# An antibody Fv against a rubrerythrin diiron-binding domain protein

The starting design is an antibody Fv that sits across the helices of its target, a rubrerythrin diiron-binding domain-containing protein from a Chloroflexota bacterium.

Target: MTVQTSHHYRSSGGIQSPIDDQLYDLLQALTSKCEAIEAYAKYEEDADGDAKQLFQELARDDTRHAERLLEQLRNRLNR

Starting design: VH: QVQLVQSGAEVKKPGASVKVSCKAFGYGFTTASIHWVRQAPGQGLEWVGWIAPVTGLTNYAQKFQGRVTMTRDTSISTAYMELSRLRSDDTAVYYCAREDPELGAFDIWGQGTMVTVSS VL: DIQMTQSPSSVSASVGDRVTIACRASESIDDKLNWYQQRPGKAPQLLIYAASNLASGVPSRFSGSGSGTDFTLTINSLQPEDFATYYCQQNFGYTDTFGGGTKLEIK

A model of the two together, with the target as the first chain:
């Protein structure tokens, strides 16, 4: 997992990001969760036994995480 | 106010299909999974499956694999459950329920849709 | 699938009694156990989530306990409006299952 922090955020000088750090972090986290969910759904189709069950659990957990991230985004954007 | 409103009662013959709708109001539809739970007359609650509206990911109880399809239309905040090859023992009230991901529990339930399968 | 065994299947009690309902999972589900109340002709309503937490608006006479495989719902000082059927439900992982229900009849 690679954390992308401050790669496009500059607090002084030239170009300012149109998205503040908190909003950026929420969008990045949500995107990561959605990508992981899709991957695990594919991996569990390939797997059997304990590995299949683990991918199913990971997909479900990340779905709940994505749902919570979406609620945080919705609250922020409705302000 | 937060609520789930389901489509009306259905009467079907064996072998037919039924599609029940569940429209969400008062919350962000993609922020919570929708579960389907049925209850035959005089019987207990039986979990049918769930759909995550954010991705469309589904999982079904083994008993319904191959006969149930859950879908959603995020543009109208509506989830659907379609059950095919109906049998008389599919006669039940079908509920949709929201799972709050913070609680891990069904905190909002639809009013239920009676599906009667008779010859 | 994780099987949920609920007992007793029915119980009769008087107003003011303490009633305990048990739910057992076929394998450990940590604290991923919820309780619902269903009054006749109505949709179920959430009472307890994560084994022991009261849902919003639920009277304090309801309590839940347990973890792993053995869980209980307790109603202290039973009231007439508590006549209903009670269901446990596990939400561990990818699938959910309900217990068979306990019908509480008020004398």
């Amino acid at each position: 997992m690679t954390v992308q922090t401050s790669h496009h955020y500059r607090s002084s000088g030239g170009i300012q990001s149109p998205i503040d750090d908190q909003l950026y972090d929420l969008l990045q986290a949500l995107t990561s969760k959605c990508e992981a969910i899709e991957a695990y759904a594919k991996y569990e189709e390939d797997a059997d036994g304990d590995a299949k069950q683990l991918f199913q659990e990971l997909a479900r957990d990340d779905t709940r995480h994505a749902e919570r991230l979406l609620e945080q985004l919705r609250n922020r954007l409705n302000r | 106010q937060v609520q789930l409103v389901q489509s009306g009662a259905e009467v079907k013959k064996p072998g037919a299909s039924v599609k029940v709708s569940c429209k969400a109001f008062g919350y962000g539809f993609t922020t919570a999974s929708i579960h389907w739970v049925r209850q035959a007359p005089g019987q207990g609650l039986e979990w049918v499956g769930w759909i995550a509206p954010v991705t469309g990911l589904t999982n079904y109880a083994q008993k319904f694999q191959g006969r149930v399809t859950m879908t959603r239309d995020t543009s109208i905040s509506t989830a659907y459950m379609e059950l095919s090859r109906l049998r008389s023992d599919d006669t039940a009230v079908y509920y949709c329920a929201r799972e709050d991901p913070e609680l891990g529990a069904f905190d909002i339930w639809g009013q239920g849709t009676m599906v009667t399968v008779s010859s | 699938d994780i099987q949920m065994t609920q007992s007793p299947s029915s119980v009769s009690a008087s107003v003011g009694d303490r009633v305990t309902i048990a739910c057992r999972a076929s394998e450990s589900i940590d604290d991923k156990l919820n309780w619902y109340q269903q009054r006749p002709g109505k949709a179920p309503q959430l009472l307890i989530y994560a084994a022991s937490n009261l849902a919003s608006g639920v009277p304090s006479r309801f309590s839940g306990s347990g973890s792993g495989t053995d869980f209980t719902l307790t109603i202290n000082s039973l009231q007439p409006e508590d006549f209903a059927t009670y269901y446990c439900q596990q939400n561990f992982g990818y699938t959910d299952t309900f217990g068979g229900g306990t019908k509480l009849e008020i004398k």

Numbering is sequential along each chain. H: and L: mark the binder's heavy and light chains, and target residues have no prefix. H:Glu99 forms salt bridges with Arg60 and Arg64, and H:Glu102 with Arg68. CDR-H1 meets Glu67 and Leu70, CDR-H2 reaches Ile37, and CDR-L3 rests against Gln56.

Every structure and effect described here is computed, not measured.

## Trial 1: L:F92L

Problem: L:Phe92 in CDR-L3 only grazes Glu57. What does leucine do here?

Solution: Predicted affinity is far lower, and no reliable pose emerges. The ring may support the loop's shape, since its faint contact explains little.

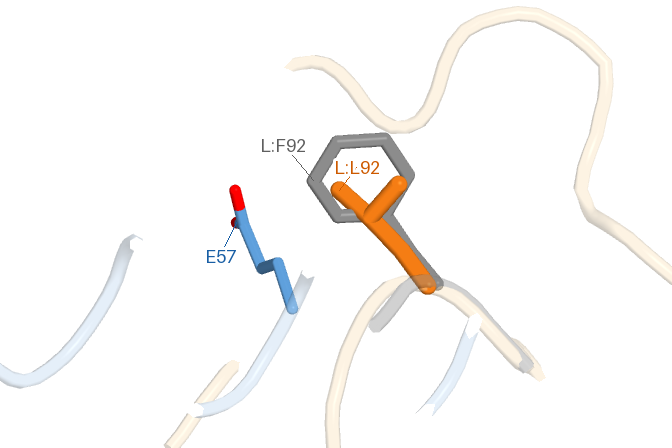
L:F92L overlaid on the earlier pose near Glu57, with the old side chain gray, the new one orange and target residues blue. Each close-up shows one of several predicted models, with close polar atoms joined by dashes; only those that persist from model to model count as bonds in the text.

## Trial 2: H:L57I/L:G93N

Problem: H:Leu57 in CDR-H2 brushes Ile37, Ala41, Ala59 and Thr63, while L:Gly93 skims Glu57, Arg60 and Arg64. How do isoleucine and asparagine fare?

Solution: The pair lowers predicted affinity. Its placement is uncertain, so contacts cannot show which mutation is responsible.

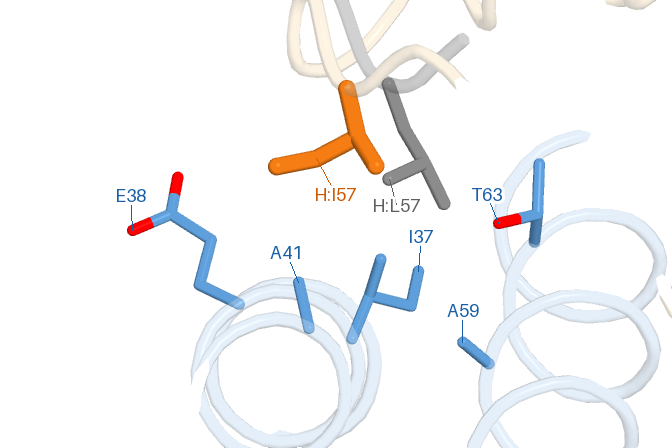
H:L57I near Ile37, Ala41, Ala59 and Thr63.

## Trial 3: H:A32L

Problem: H:Ala32 in CDR-H1 hardly reaches Glu67. What follows when it becomes leucine?

Solution: Predicted affinity is much lower. No dependable pose results, perhaps because the loop lacks room for leucine.

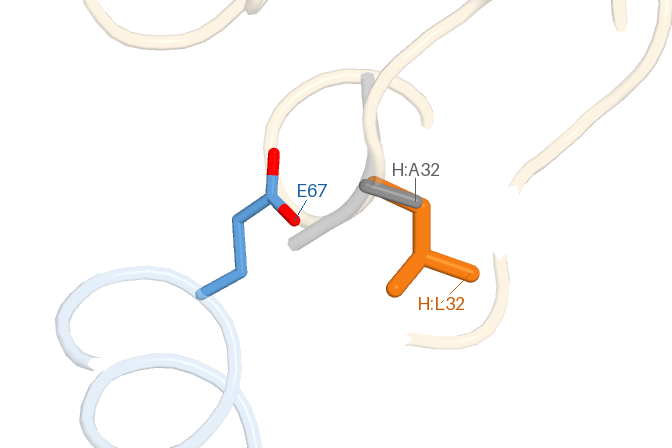
H:A32L beside Glu67.

## Trial 4: H:E102Y/L:Y94L

Problem: H:Glu102 in CDR-H3 pairs with Arg68, and L:Tyr94 rests against Gln56. What do tyrosine and leucine change?

Solution: Predicted affinity is lower. H:Tyr102 hydrogen-bonds to Gln72 and the Arg68 backbone, and L:Leu94 meets Gln53, Gln56 and Glu57. However, the Arg68 salt bridge disappears, as does H:Glu99's with Arg60, which may outweigh the gains.

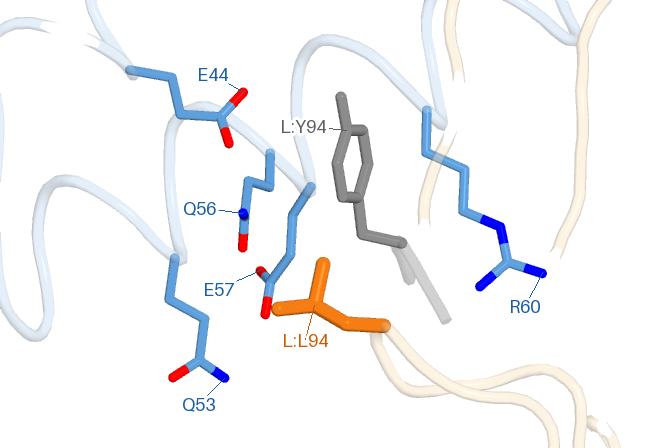
L:Y94L among Gln53, Gln56, Glu57 and Arg60.

## Trial 5: H:L57Y

Problem: H:Leu57 sits loosely over Ile37, Ala41, Ala59 and Thr63. How does tyrosine compare?

Solution: Predicted affinity is far higher, making this the best design so far. H:Tyr57 lies against Ile37, Ala41, Glu44 and Ala59 and hydrogen-bonds to Glu44. Its ring probably fills a nonpolar patch while its hydroxyl reaches the acidic edge. Elsewhere, H:Thr55 gains contact with Cys34, though H:Ser33 and H:His35 lose hydrogen bonds to Arg60.

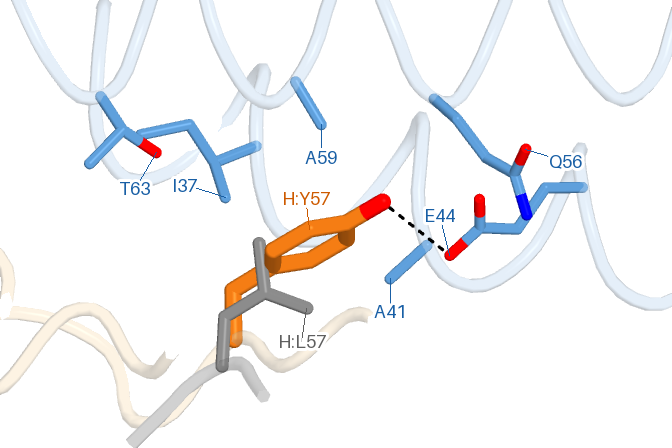
H:L57Y with Ile37, Ala41, Glu44 and Ala59.

## Trial 6: H:Y57H/L:Y94P

Problem: H:Tyr57 covers that patch, and L:Tyr94 now hydrogen-bonds to Gln53. What happens with histidine and proline?

Solution: Together they give lower predicted affinity. H:His57 keeps the Glu44 bond but leaves Ile37 and Ala59, and L:Pro94 loses the Gln53 bond. Either loss could contribute.

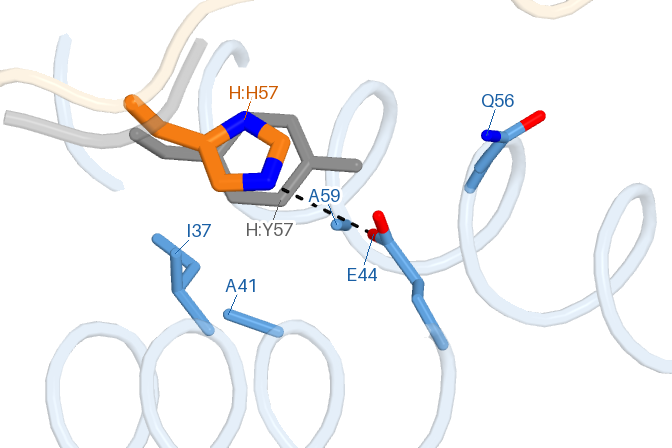
H:Y57H near Ile37, Ala41, Glu44 and Ala59.

## Trial 7: H:Y27K/H:G28I

Problem: H:Tyr27 and H:Gly28 in CDR-H1 both graze Arg74. What about lysine and isoleucine?

Solution: Predicted affinity ends up far lower. Neither new residue holds a lasting target contact, and H:Thr31 loses Glu71, suggesting a disturbed loop.

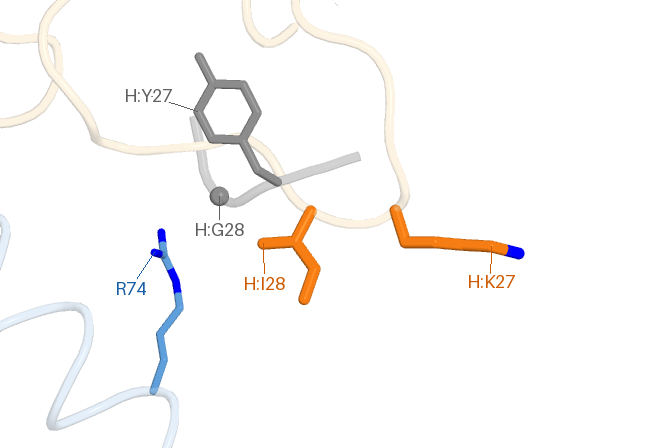
H:Y27K/H:G28I near Arg74, with the old binder overlaid on the new pose.

## Trial 8: H:P101E

Problem: H:Pro101 in CDR-H3 nestles against Arg64, Glu67 and Arg68. How does glutamate fare?

Solution: Predicted affinity is much lower, with no trustworthy pose. Glutamate may loosen a loop that proline stiffens, or repel Glu67.

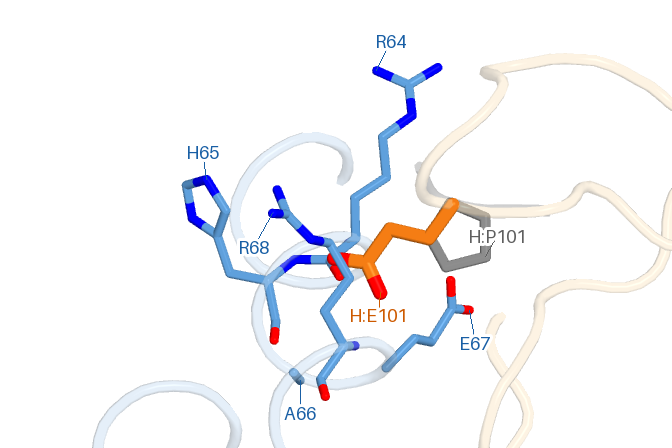
H:P101E overlaid on the earlier pose near Arg64, Glu67 and Arg68.

## Trial 9: H:G28E/L:Y94W

Problem: H:Gly28 skims Arg74, while L:Tyr94 hydrogen-bonds to Gln53 and Arg60. What do glutamate and tryptophan bring?

Solution: The result is lower predicted affinity. H:Glu28 forms a salt bridge with Arg74, but L:Trp94 keeps the packing without those hydrogen bonds. A peripheral charge pair may be too exposed to compensate.

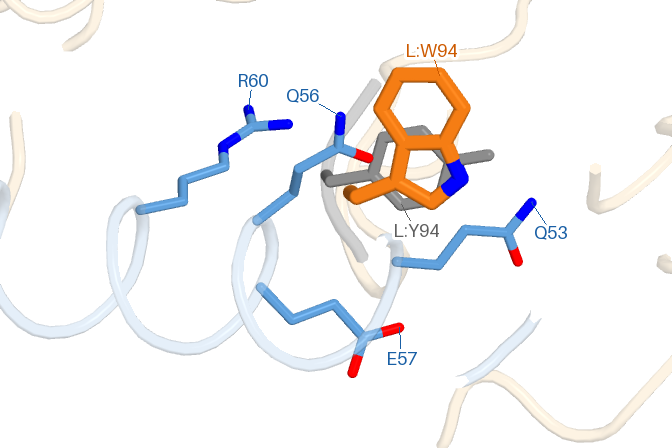
L:Y94W beside Gln53, Gln56, Glu57 and Arg60.

## Trial 10: H:A32S/L:Y94P

Problem: H:Ala32 brushes Glu67, and L:Tyr94 contacts Gln53, Gln56, Glu57 and Arg60. How do serine and proline compare?

Solution: Predicted affinity is about the same, and neither is kept. H:Ser32 still brushes Glu67, and L:Pro94 retains Gln56 and Glu57. A new backbone hydrogen bond from L:Gly93 to Arg60 may offset tyrosine's lost bonds.

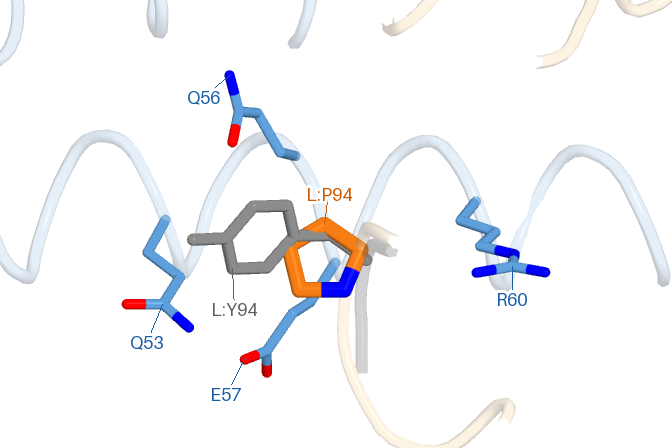
L:Y94P with Gln53, Gln56, Glu57 and Arg60.

## Trial 11: H:G28D/H:Y57H

Problem: H:Gly28 lies by Arg74, and H:Tyr57 spans Ile37, Ala41, Glu44 and Ala59. What follows from aspartate and histidine?

Solution: Predicted affinity is far lower. H:Asp28 gains a salt bridge with Arg74, but H:His57 loses Ile37 and Glu44. Poorer coverage of that patch is a plausible cause, though neither mutation is isolated.

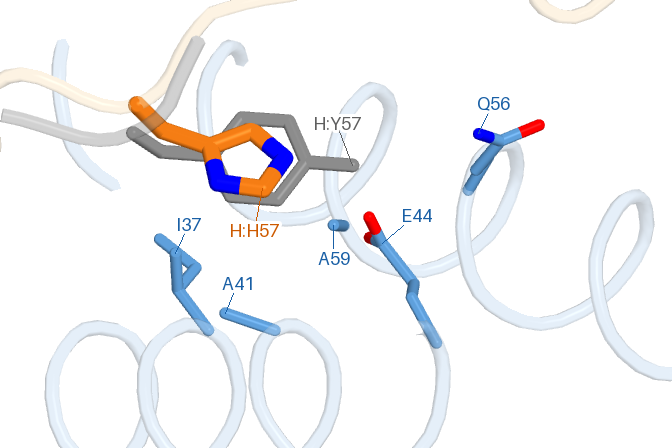
H:Y57H beside Ile37, Ala41, Glu44 and Ala59.

## Trial 12: H:G28A

Problem: H:Gly28 scarcely meets Arg74. What does adding a methyl group do?

Solution: Predicted affinity is essentially unchanged, so glycine stays. Alanine leans on Arg74, a contact that apparently adds little.

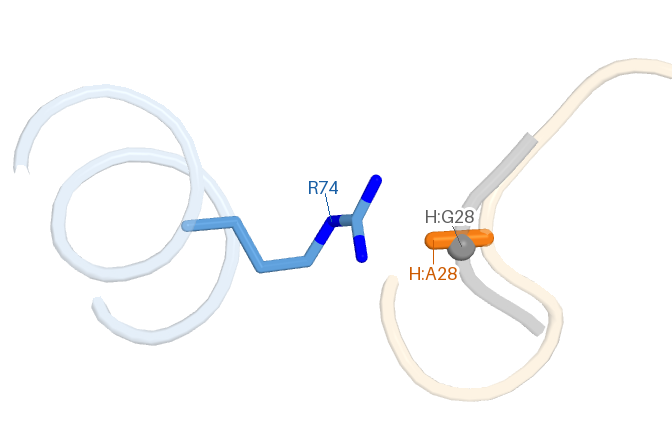
H:G28A next to Arg74.

## Trial 13: H:G104E/L:Y94P

Problem: H:Gly104 in CDR-H3 has no persistent target contact, while L:Tyr94 meets Gln53, Gln56, Glu57 and Arg60. What about glutamate and proline?

Solution: Predicted affinity is higher, and both mutations are carried forward. H:Glu104 forms a salt bridge with Arg64, L:Pro94 rests on Gln56 and Glu57, and the L:Gly93 backbone bonds to Arg60. Another acid plausibly suits this arginine-rich stretch, but the gain belongs to the pair.

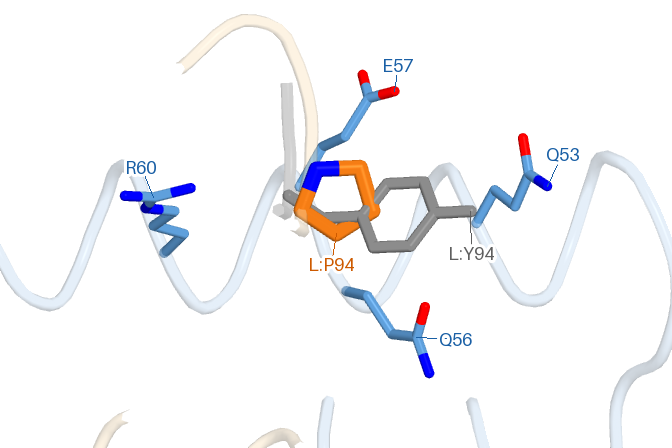
L:Y94P near Gln53, Gln56, Glu57 and Arg60.

## Trial 14: L:G93P

Problem: L:Gly93 now holds Arg60 through its backbone. What happens with proline here?

Solution: It lowers predicted affinity. L:Pro93 presses against Glu57 and Arg60, while L:Pro94 takes over the backbone bond and loses Glu57. Consecutive prolines may restrict the loop too much.

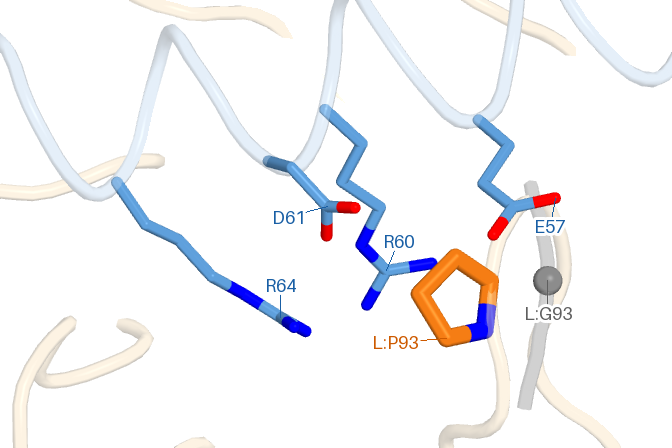
L:G93P among Glu57, Arg60, Asp61 and Arg64.

## Trial 15: H:T30L/H:V54L

Problem: H:Thr30 in CDR-H1 grazes Glu67 and Leu70, and H:Val54 in CDR-H2 rests on Leu70. How does leucine at both positions fare?

Solution: Predicted affinity comes out higher, and both join the best design so far. H:Leu30 takes over Leu70, while H:Leu54 reaches Cys34 and Ala66. Together they probably bury more nonpolar surface.

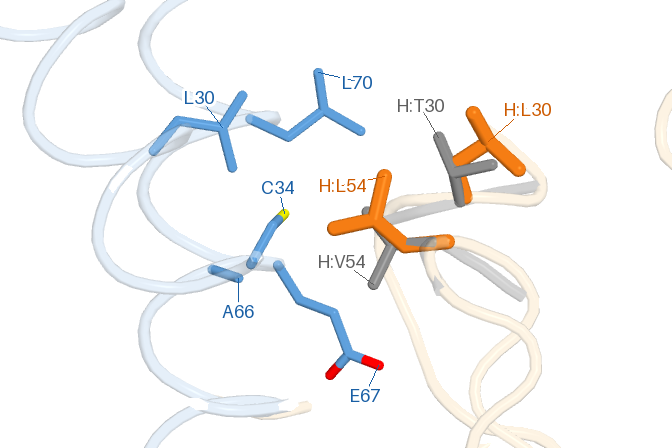
H:T30L/H:V54L with Cys34, Ala66, Glu67 and Leu70.

## Trial 16: H:S33N/L:P94K

Problem: H:Ser33 hydrogen-bonds to Glu67 through both side chain and backbone, and L:Pro94 now touches Gln53, Gln56 and Glu57. What do asparagine and lysine change?

Solution: They leave predicted affinity far lower. H:Asn33 keeps only the backbone bond, and L:Lys94 merely skims Gln53, Gln56 and Arg60. Lost bonding and looser packing may both matter.

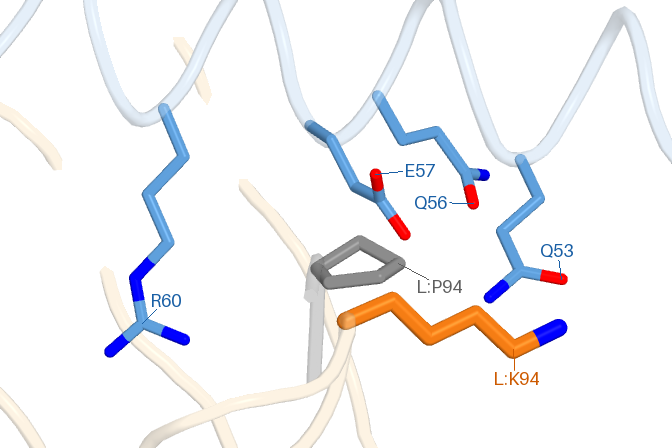
L:P94K beside Gln53, Gln56, Glu57 and Arg60.

## Trial 17: H:T31R/L:P94D

Problem: H:Thr31 lies against Leu70 and Glu71, and L:Pro94 against Gln53, Gln56 and Glu57. How do arginine and aspartate compare?

Solution: Predicted affinity is lower. H:Arg31 forms a salt bridge with Glu71 but approaches Arg74, and L:Asp94 sits near Glu57. These like charges probably repel, and the L:Gly93 bond to Arg60 is also lost.

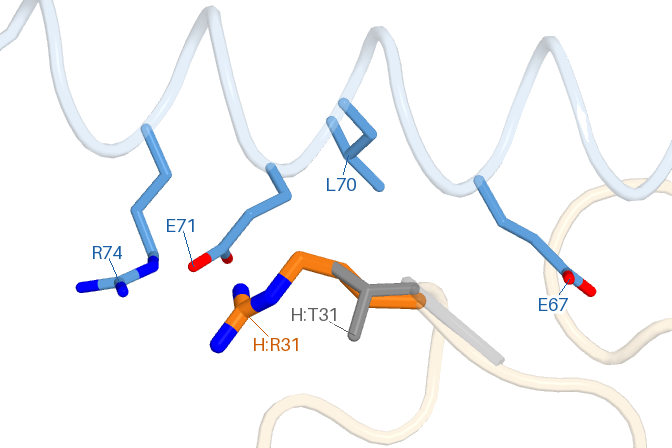
H:T31R near Leu70, Glu71 and Arg74.

## Trial 18: H:A32H/H:A52L

Problem: H:Ala32 brushes Glu67, and H:Ala52 in CDR-H2 lightly meets Thr63 and Glu67. What follows from histidine and leucine?

Solution: Predicted affinity is much lower. H:His32 gains nothing, while H:Leu52 contacts Ile37, Thr63 and Glu67. H:Ser33 loses its side-chain bond to Glu67 and H:Leu54 leaves Ala66, suggesting that added bulk displaces neighbors.

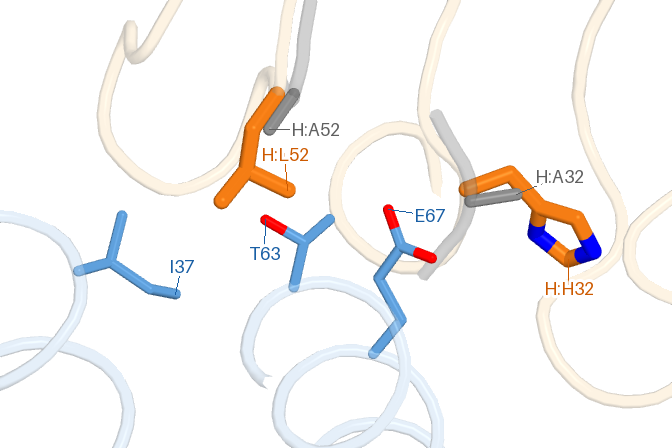
H:A32H/H:A52L with Ile37, Thr63 and Glu67.

## The final design: H:T30L/H:V54L/H:L57Y/H:G104E/L:Y94P

The overall best design comes from trial 15, and its predicted affinity is far higher than the starting design's.

Final design: VH: QVQLVQSGAEVKKPGASVKVSCKAFGYGFLTASIHWVRQAPGQGLEWVGWIAPLTGYTNYAQKFQGRVTMTRDTSISTAYMELSRLRSDDTAVYYCAREDPELEAFDIWGQGTMVTVSS VL: DIQMTQSPSSVSASVGDRVTIACRASESIDDKLNWYQQRPGKAPQLLIYAASNLASGVPSRFSGSGSGTDFTLTINSLQPEDFATYYCQQNFGPTDTFGGGTKLEIK

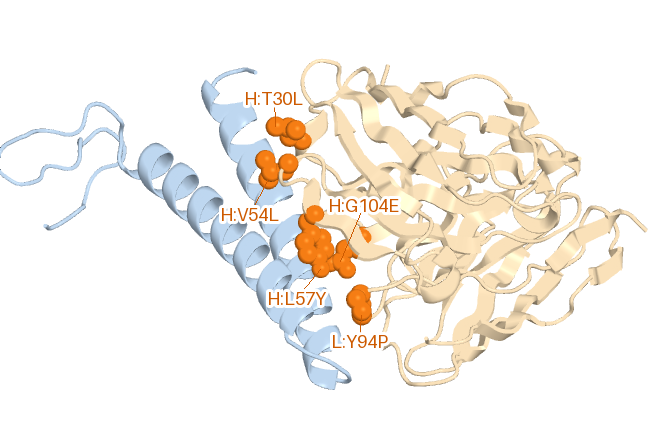
The final complex, with the target pale blue, the binder pale orange and side chains that differ from the start as orange spheres.

## What this target wants

The predictions favor acidic side chains facing the target's central arginines: H:Glu99 and L:Asp96 at Arg60, H:Glu99 and H:Glu104 at Arg64, and H:Glu102 at Arg68. The clearest single gain is H:Tyr57, whose ring covers Ile37, Ala41 and Ala59 while its hydroxyl bonds to Glu44. H:Leu30 and H:Leu54 are favored as a nonpolar pair over Leu70, Cys34 and Ala66.

They also favor keeping H:Pro101, L:Phe92 and L:Gly93, probably for loop shape, along with a small residue at H:32 and the H:Ser33 bonds to Glu67. Tyrosine or proline can serve at L:94.

The predictions argue against bulk at H:32. On the weaker evidence of paired mutations, they also disfavor bulk at H:52, histidine at H:57 and charge at L:94. No variant that adds contact with Arg74 raises predicted affinity.